The target is a lipoprotein from an unclassified Streptomyces species, and the sequence used may be only one of its domains. Bacterial lipoproteins are typically held at the membrane by lipid attached to a cysteine near the N-terminus. The binder is an antibody Fv, with its heavy chain written HC and its light chain LC; residues are numbered sequentially along each chain shown.

Target sequence: MGRQHGVRTGLTVGAAVLALLAGGCGGSDSDAESKSTYDKKAKTQQIGTAGGECPLPVAFDIPASWKISTPEDAENPPAVGTAVKICGLDARHGGTAGSFELYHQPWQATSARSALEQFVAWDKRYRGVEDVVYRDTKMGPYEAVELSYTALNEVLDHDQKRTQIGFRTPKGLVVIDIHAMDPVDHDALLPEVDRIKDTLKEA

Starting binder sequence: VH: QVQLVQSGAEVKKPGASVKVSCKASGYTSRRTSVNWVRQAPGQGLEWMGLIAPLFGIINYAQKLQGRVTMTTDTSTSTAYMELRSLRSDDTAVYYCARLDFFDMRFYWGQGTLVTVSS VL: DIQMTQSPSSLSASVGDRVTITCKASQNIEDSLGWYQQKPGKAPKRLIYSASYLLSGVPSRFSGSGSGTEFTLTISNLQPEDFATYYCQQDYEFPYTFGQGTKLEIK

The two are predicted to dock like this:
């Protein structure tokens, strides 16, 4: 099995470019290089609200160009352990061939760490993994755990980067799974995690 | 608005079984659990168990394990609780309570009195 | 099973008073505690989830606090409609368990 690059079309790295411009913008930027690299001037949409396509315990902003998808089989949505997939946030129309896949599980005893262990377990069993790192962080007001690793893939031209972030809310655990076939696209999505952190609020 | 309607009161002999139904009407989310809670006359609340089909979860109170079965029928939006080998101390009002995982609110049925007497 | 112990078992208070009901868990349940109100002949009603989060429509004179093993429900400016029995319940791990209840009587 070989490795494959993800297809990249016209990556609009507006977040990276506009972050540089926002960092260098005259008079209004007091801390350019210590801040998020996402494009603060990009048009956004809010997801997670009760009336939206992707109801979650939390709401946050994503680029307006991203498309929201819901599981095709609502009776049997994808699941990882007890975490059930709620929706995907497809970044392709924003120029990045990747997505955020959003999961919710309502049970209180499951820690973020233990839920993330279920996400990496499939890759450990079937593909092999390298460079597994768990890092404590925050998602808005919530304590969070970030998991990153490299999944080995004999079909692709290269290994696949994986990042998940789990955080517990009063309504249960949320997991953001950052999914891209190509490592460049994976890395291009990471600045948008900072937008989520900066705009996160109770739904 | 979600409403839960339970089956009517029942009088049973010791050793019999009872099956209580709980039908939801109005808009319901599949991101829910159905809890069953009973209350003997003059007593406190006792959690019996829950079922959350979307998440693949069924869990029963240990003292009822082996005597209780909880099921759902998604085509009719109805949950069921069956209690077997009834004893006089199973006399209680039986409530179904649907928890909506988005708003964290319980929606309660009106209760079903089950009386077990010889 | 996690045991939930409420105190007091009953109390009497006047309209306008502040009352406090305590719930102790037999082990650490983090903040996984709910508070319920039940009036005679009625189904219970959830007031609070995750120790301190008030459901919409519940008067702000109700508040919850605590974590770990000790939790409190506080009712400020007690009103005649607050006469009821109150229960705590842990939802930290299966099987879920209720406290024995606290009957609040209004003089």
């Amino acid at each position: 099995m070989g490795r494959q690059h993800g297809v990249r079309t016209g990556l609009t790295v507006g977040a990276a470019v506009l972050a540089l411009l926002a960092g260098g913008c005259g008079g209004s930027d007091s801390d350019a290089e210590s801040k998020s690299t996402y494009d603060k001037k990009a048009k956004t949409q809010q997801i997670g609200t009760a009336g939206g396509e992707c109801p979650l315990p939390v709401a946050f902003d994503i680029p307006a160009s991203w498309k929201i998808s819901t599981p095709e089989d609502a009776e049997n949505p994808p699941a990882v352990g007890t975490a059930v997939k709620i929706c995907g946030l497809d970044a392709r129309h924003g120029g990045t061939a990747g997505s955020f896949e959003l999961y919710h599980q309502p049970w209180q005893a499951t820690s973020a760490r233990s839920a993330l262990e279920q996400f990496v377990a499939w890759d450990k069993r079937y593909r092999g993994v390298e460079d597994v790192v768990y890092r404590d962080t925050k998602m808005g007001p919530y304590e969070a755990v970030e998991l990153s690793y490299t999944a080995l893939n004999e079909v692709l031209d290269h290994d696949q980067k994986r990042t998940q972030i789990g955080f517990r809310t009063p309504k249960g655990l949320v997991v953001i799974d950052i999914h891209a076939m190509d490592p460049v696209d994976h890395d291009a999505l990471l600045p948008e995690v900072d937008r989520i952190k900066d705009t996160l609020k109770e739904a | 608005q979600v409403q839960l309607v339970q089956s009517g009161a029942e009088v049973k002999k010791p050793g019999a079984s009872v099956k209580v139904s709980c039908k939801a009407s109005g808009y319901t989310s599949r991101r829910t659990s159905v809890n069953w809670v009973r209350q003997a006359p003059g007593q406190g609340l006792e959690w019996m168990g829950l079922i959350a089909p979307l998440f693949g979860i069924i869990n029963y109170a240990q003292k009822l394990q082996g005597r209780v079965t909880m099921t759902t029928d998604t085509s009719t939006s109805t949950a069921y609780m069956e209690l077997r080998s009834l004893r006089s101390d199973d006399t209680a009002v039986y409530y179904c309570a649907r928890l909506d995982f988005f708003d964290m609110r319980f929606y309660w049925g009106q209760g079903t009195l089950v009386t077990v007497s010889s | 099973d996690i045991q939930m112990t409420q105190s007091p078992s009953s109390l009497s208070a006047s309209v306008g008073d502040r009352v406090t009901i305590t719930c102790k868990a037999s082990q650490n349940i983090e903040d996984s505690l709910g508070w319920y109100q039940q009036k005679p002949g009625k189904a219970p009603k959830r007031l609070i989830y995750s120790a301190s989060y008030l459901l919409s429509g519940v008067p702000s004179r109700f508040s919850g606090s605590g974590s770990g093993t000790e939790f409190t429900l506080t009712i400020s400016n007690l009103q005649p409609e607050d006469f009821a029995t109150y229960y705590c319940q842990q939802d930290y791990e299966f099987p879920y368990t209720f406290g024995q209840g606290t009957k609040l009587e209004i003089k």

The site combined a strand surface (V84, I86, H104 and Q105) with surrounding loops that supplied P55, L56, P57, A74, E75, P77, T82, P106, W107, Q108, A109, P170, K171 and E202. It was largely nonpolar, rich in proline, and centred on the exposed ring of W107, with charge at E75 and K171. In the starting model, HC R30 formed a salt bridge with target E75, while HC L50, A52, F55, I57 and F101 and LC F94 gathered around target W107. HC F102 covered target P55 and L56, and LC Y49, S50 and Y53 lay against target P170. Structures and outcomes alike were computed: every ranking below is a predicted change in binding, and none was measured. Each mutant was compared with the parent sequence, meaning the best design so far.

The first mutant carried LC Y49D + S50E, and it ranked far worse than the parent sequence, which was retained. Y49, a framework residue, had packed against target P170 and K171; S50, in CDR-L2, had packed on P170 and hydrogen-bonded to its backbone through its side chain. The model gave no reliable placement for the mutant, so its new contacts are unknown. Two acids probably suited the nonpolar proline surface poorly, though the edits were not separated.

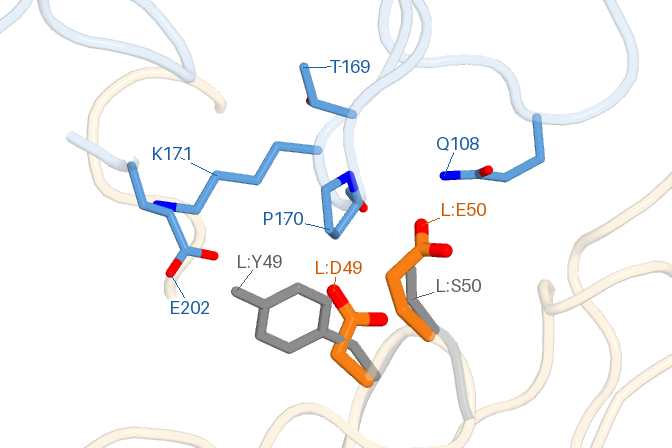
Close-up of LC S50E and Y49D laid onto the earlier pose, with the old side chains gray, the new ones orange and target residues including P170, K171 and E202 blue. Here and below, any dashes link polar atoms that lie close in one sampled model; the text goes by what most predictions agree on, which may be fewer bonds.

HC F101W + M104D, both in CDR-H3, came next. Predicted binding was greatly reduced, and neither edit was kept. F101 had packed on target P106 and W107, and M104 on target K171. Again no dependable pose emerged. The larger tryptophan may have been hard to fit in a crowded aromatic contact, but the aspartate's share could not be told apart.

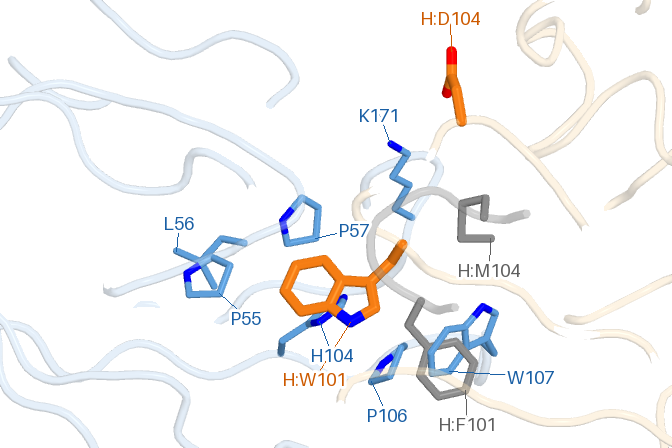
Close-up of HC F101W and M104D, with target residues including P106, W107 and K171.

The mutant HC R30Y + HC F101M + LC Y92H also ranked far worse, and the parent sequence stood. R30, in CDR-H1, had paired with target E75; F101 had packed on P106 and W107; Y92, in CDR-L3, had packed on target A109 and shared a backbone-to-backbone hydrogen bond with it. The interface could not be modelled with confidence. Tyrosine lacks the positive charge needed for the salt bridge, which is one plausible loss among three edits.

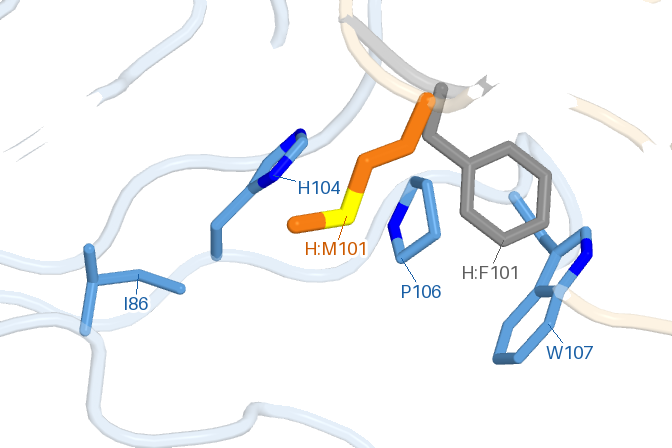
Close-up of HC F101M, with target residues I86, H104, P106 and W107.

HC R30K + F55Y ranked better and became the parent sequence. K30 preserved the salt bridge with target E75. In CDR-H2, Y55 kept the packing of F55 on target V84, P106 and W107, and added packing and a hydrogen bond to H104. HC F102 also gained contact with target P57. Tyrosine's combination of ring and hydroxyl may have helped here, but the two edits were carried forward together and neither can be credited alone.

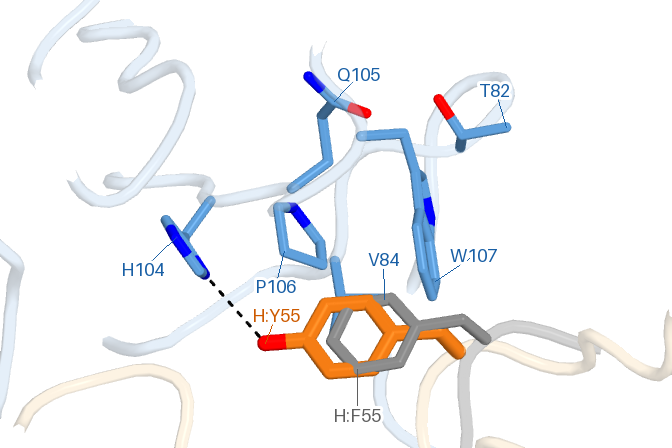
Close-up of HC F55Y, with target residues including V84, H104, P106 and W107.

With HC F102T + M104Y, the ranking fell far below the parent sequence, and the edits were dropped. F102 had packed on target P55, L56, P57 and H104, with its backbone hydrogen-bonded to K171. T102 retained only the packing on P55. Y104 still packed on K171 and gained a hydrogen bond to its backbone. New polar contacts appeared elsewhere, including a salt bridge between LC E30 and target R168, yet they did not rescue the prediction. The small, polar threonine probably left the nonpolar loop poorly covered.

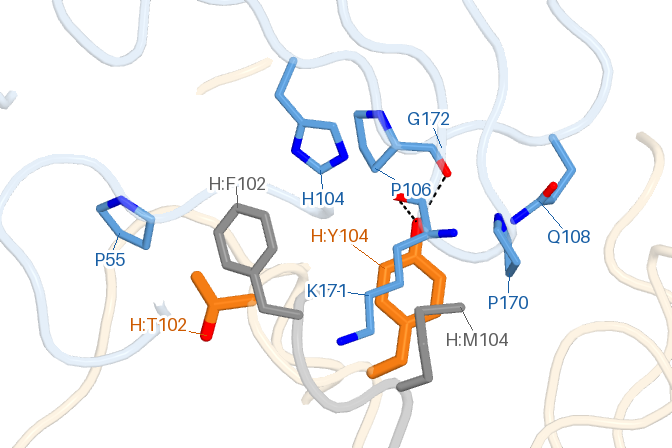
Close-up of HC F102T and M104Y, with target residues including P55, H104, P170 and K171.

HC L54I + LC Y53H left predicted binding about the same, so the parent sequence was not replaced. In CDR-H2, L54 had packed on target P77 and V84; I54 touched P77 and E75 instead. In CDR-L2, H53 packed on target P170 as Y53 had. Isoleucine is close to leucine in size and polarity, which may explain the small effect.

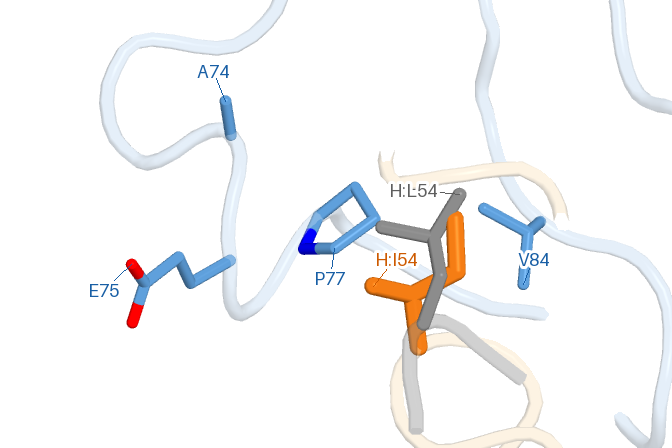
Close-up of HC L54I, with target residues A74, E75, P77 and V84.

HC F101L + LC S50D + LC Y96T ranked far worse and was not adopted. F101 had packed on target P106 and W107, S50 had packed on P170 and bonded to its backbone, and Y96, in CDR-L3, had made only marginal contact with W107. No trustworthy placement was obtained. Leucine is nonpolar but has no aromatic ring to set against W107, a possible contributor alongside the added acid.

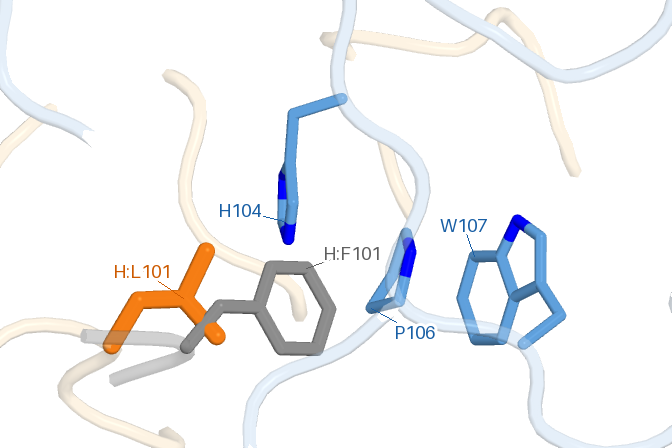
Close-up of HC F101L laid onto the earlier pose, with target residues H104, P106 and W107.

HC Y55F + M104Q ranked worse, and the parent sequence was kept. F55 still packed on target V84 and P106 but lost its contacts with H104, including the hydrogen bond, and with W107. Q104 continued to pack on K171. Elsewhere, the LC S50 hydrogen bond to P170 and the packing of LC Y92 on A109 disappeared. Phenylalanine has no hydroxyl to replace the lost polar contact, a likely part of the decline.

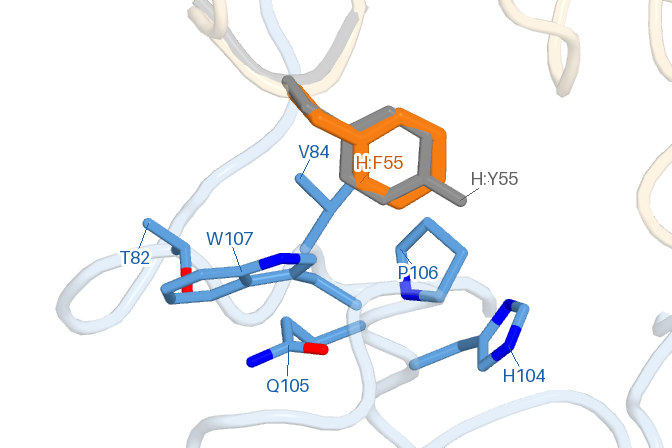
Close-up of HC Y55F, with target residues including V84, H104, P106 and W107.

HC M104Q was then tested alone, and predicted binding was essentially unchanged; the edit was not carried forward. Q104 packed on target K171, as M104 had. HC Y55 and LC Y92 gained packing on Q105 and Q108, while LC S50 lost its hydrogen bond to P170. Both side chains are flexible and similar in length, which may be why they were interchangeable. The result also suggests that the preceding decline came from Y55F, or from its pairing with Q104.

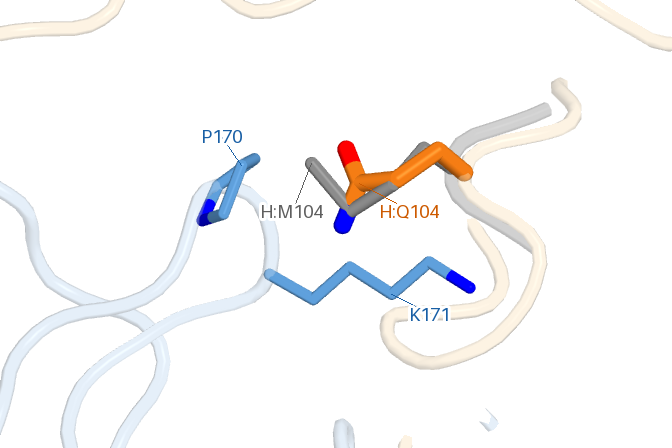
Close-up of HC M104Q, with target residues P170 and K171.

HC Y55I, a single edit, ranked far worse and was rejected. Y55 had packed on target V84, H104, P106 and W107 and hydrogen-bonded to H104. The mutant had no reliable modelled interface. Isoleucine offers neither an aromatic ring nor a hydroxyl, and the loss of the ring was probably costly beside W107.

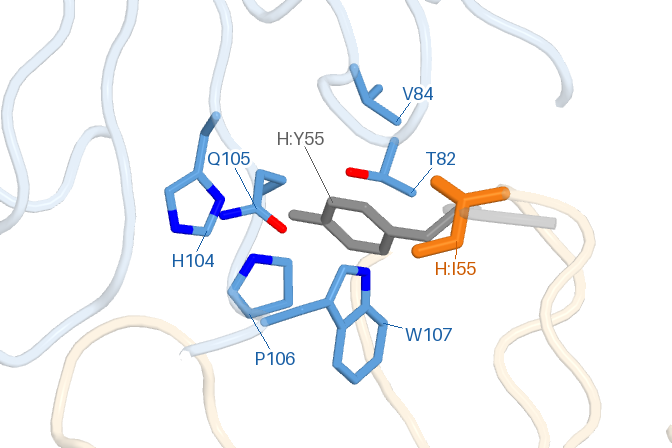
Close-up of HC Y55I laid onto the earlier pose, with target residues including V84, H104, P106 and W107.

HC F101H + HC F102Y + LC S50P ranked far worse, leaving the parent sequence in place. The edits altered the packing of F101 on target P106 and W107, the cover F102 gave to the P55 loop, and the S50 contact with P170. The model did not settle on an interface. Proline cannot supply the side-chain hydrogen bond that serine made, but three simultaneous edits prevent any firm assignment.

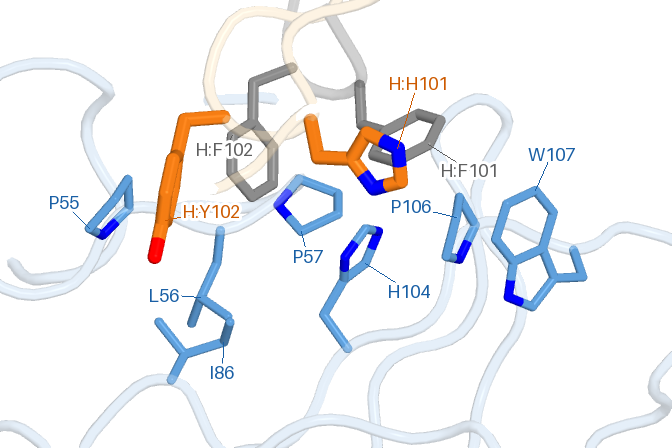
Close-up of HC F102Y and F101H laid onto the earlier pose, with target residues including P55, L56, P106 and W107.

HC F102L, again a single edit, ranked better and was adopted. L102 kept its packing on target P55 and its backbone hydrogen bond to K171, but gave up contact with L56, P57 and H104. The hydrogen bond to H104 passed from HC Y55 to HC R31. Fewer contacts do not explain an improvement; perhaps a smaller nonpolar side chain simply fitted this loop more comfortably.

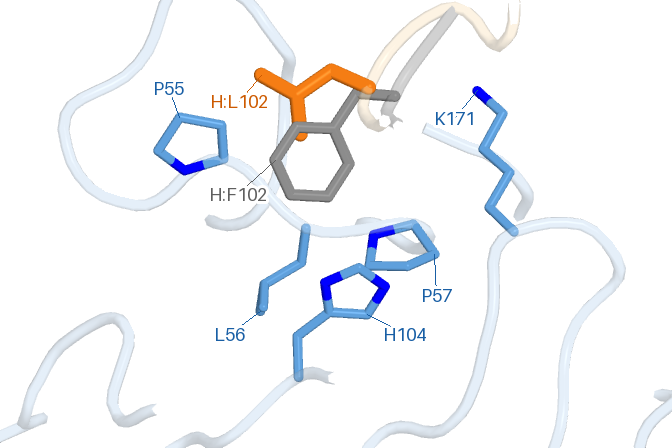
Close-up of HC F102L, with target residues P55, L56, P57, H104 and K171.

HC L54F + HC Y55F + LC E93S ranked better still and became the parent sequence. F54 kept the contacts of L54 with target P77 and V84 and added I86. F55 retained V84, P106 and W107 and gained Q105. S93, in CDR-L3, made only slight contact with A109, where E93 had made none that lasted. HC L102 regained L56, while LC Y49 lost K171. The larger aromatic at 54 probably covered more nonpolar surface, though the gain belongs to the three edits jointly.

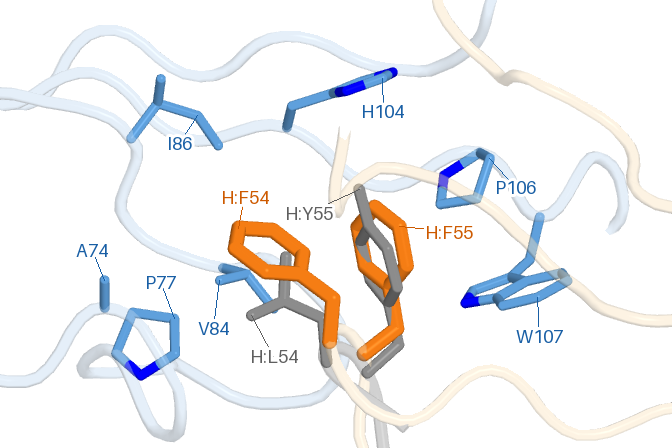
Close-up of HC Y55F and L54F, with target residues including P77, V84, I86 and W107.

HC F55Y + HC L102Y + LC Y96K ranked far worse, and all three edits were discarded. Y55 recovered a hydrogen bond to target H104 but lost Q105. Y102 kept P55 and the backbone bond to K171 but lost L56, and K96 touched W107 as marginally as Y96 had. HC R31 lost its bond to H104, HC L50 its packing on W107, and HC F54 its contact with I86. The bulkier, more polar Y102 may have disturbed the loop, but the contacts do not settle the cause.

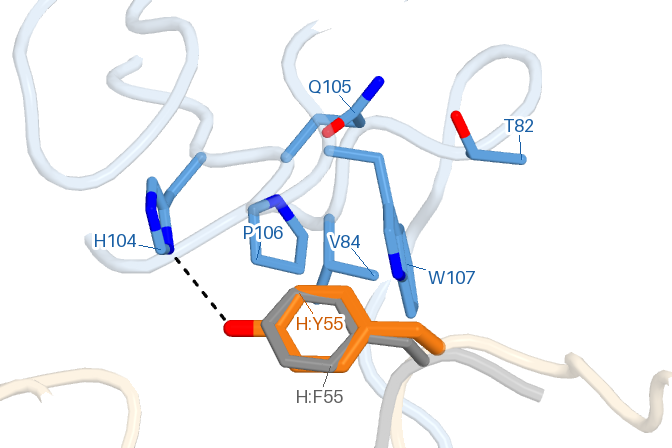
Close-up of HC F55Y, with target residues including V84, H104, Q105 and W107.

For HC K30P + F106E, predicted binding was again greatly reduced, and the parent sequence remained. P30 lost the salt bridge with target E75, as expected of a side chain without charge. Position 106, in CDR-H3, had no steady target contact before or after, so any effect of E106 is unexplained by the interface. A new salt bridge between LC E30 and target R168 did not compensate.

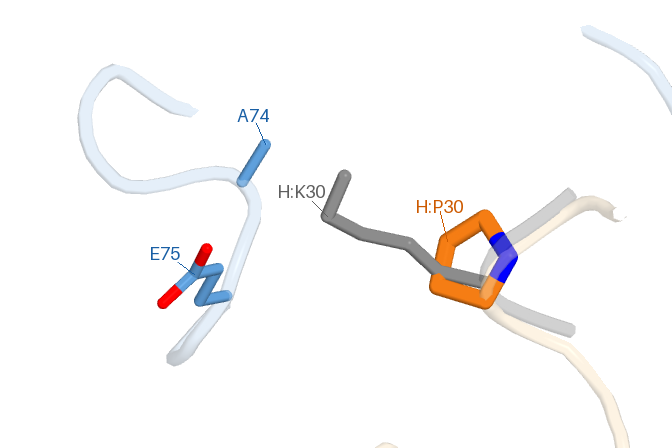
Close-up of HC K30P, with target residues A74 and E75.

HC F55Y + I57E ranked about the same and was not carried forward. Y55 gained packing and a hydrogen bond to target H104 but lost W107. E57, in CDR-H2, still packed on W107, as I57 had. HC L102 lost L56, and LC S50 lost its bond to P170. The polar gain at H104 may have been offset by the lost aromatic contact.

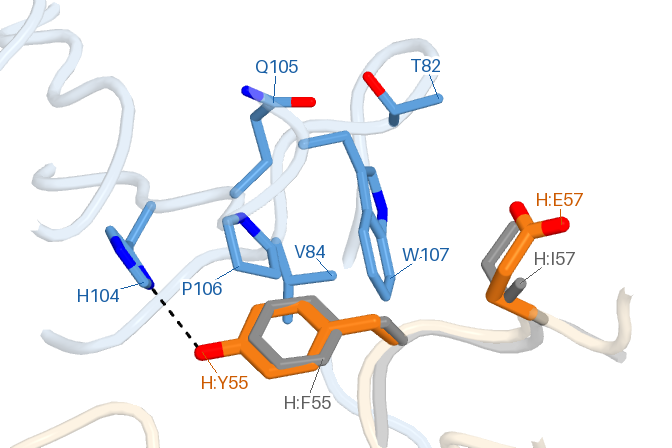
Close-up of HC F55Y and I57E, with target residues including V84, H104, P106 and W107.

HC T32S + LC S32A ranked worse, and neither edit was retained. HC position 32, in CDR-H1, had no steady target contact in either form, and LC A32, in CDR-L1, packed on target Q108 just as S32 had. The listed contacts therefore do not explain the decline.

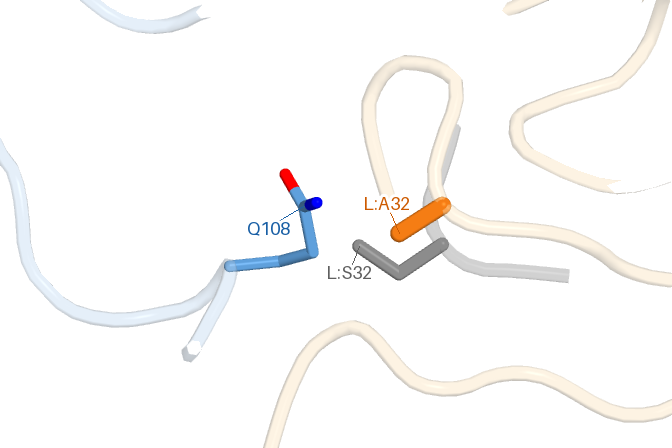
Close-up of LC S32A, with target residue Q108.

The best design overall was the mutant that introduced HC L54F + HC Y55F + LC E93S on top of the earlier HC R30K and F102L. It ranked far better than the starting design. Because HC 55 had returned to phenylalanine, the net changes were HC R30K, L54F and F102L and LC E93S.

Final binder sequence: VH: QVQLVQSGAEVKKPGASVKVSCKASGYTSKRTSVNWVRQAPGQGLEWMGLIAPFFGIINYAQKLQGRVTMTTDTSTSTAYMELRSLRSDDTAVYYCARLDFLDMRFYWGQGTLVTVSS VL: DIQMTQSPSSLSASVGDRVTITCKASQNIEDSLGWYQQKPGKAPKRLIYSASYLLSGVPSRFSGSGSGTEFTLTISNLQPEDFATYYCQQDYSFPYTFGQGTKLEIK

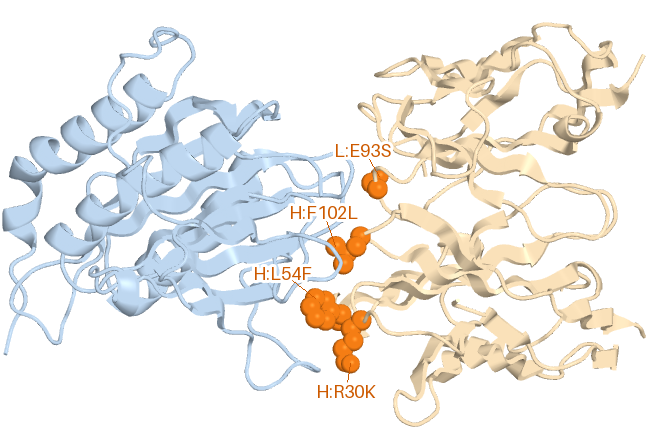
The whole final complex, with the target pale blue, the binder pale orange and the side chains that differ from the start shown as orange spheres.

Overall, the predictions favored a mostly nonpolar binder surface with a few well-placed polar contacts. At HC 30, a positive charge facing target E75 was present in every successful design; tyrosine and proline appeared only in mutants that fell sharply, though always with other edits. HC 55 favored an aromatic ring near V84, P106 and W107. Isoleucine alone was strongly unfavorable, while the choice between tyrosine and phenylalanine depended on the surrounding sequence. HC 54 favored a nonpolar side chain, with phenylalanine part of the best combination.

At HC 102, leucine was the clearest single improvement against the P55 loop; threonine and tyrosine occurred only in poorly ranked combinations. HC F101 is best kept against P106 and W107, since every mutant that replaced it ranked far worse, although it was never tested alone. HC 104 tolerated glutamine beside K171. On the light chain, Y49 and S50 are best left facing P170: acids at either position, or proline at 50, accompanied large predicted losses, but never in isolation. The S50 hydrogen bond itself seemed less critical, as it vanished in two mutants whose ranking held. Finally, residues without direct target contact still deserve caution, because the contacts alone did not account for every decline.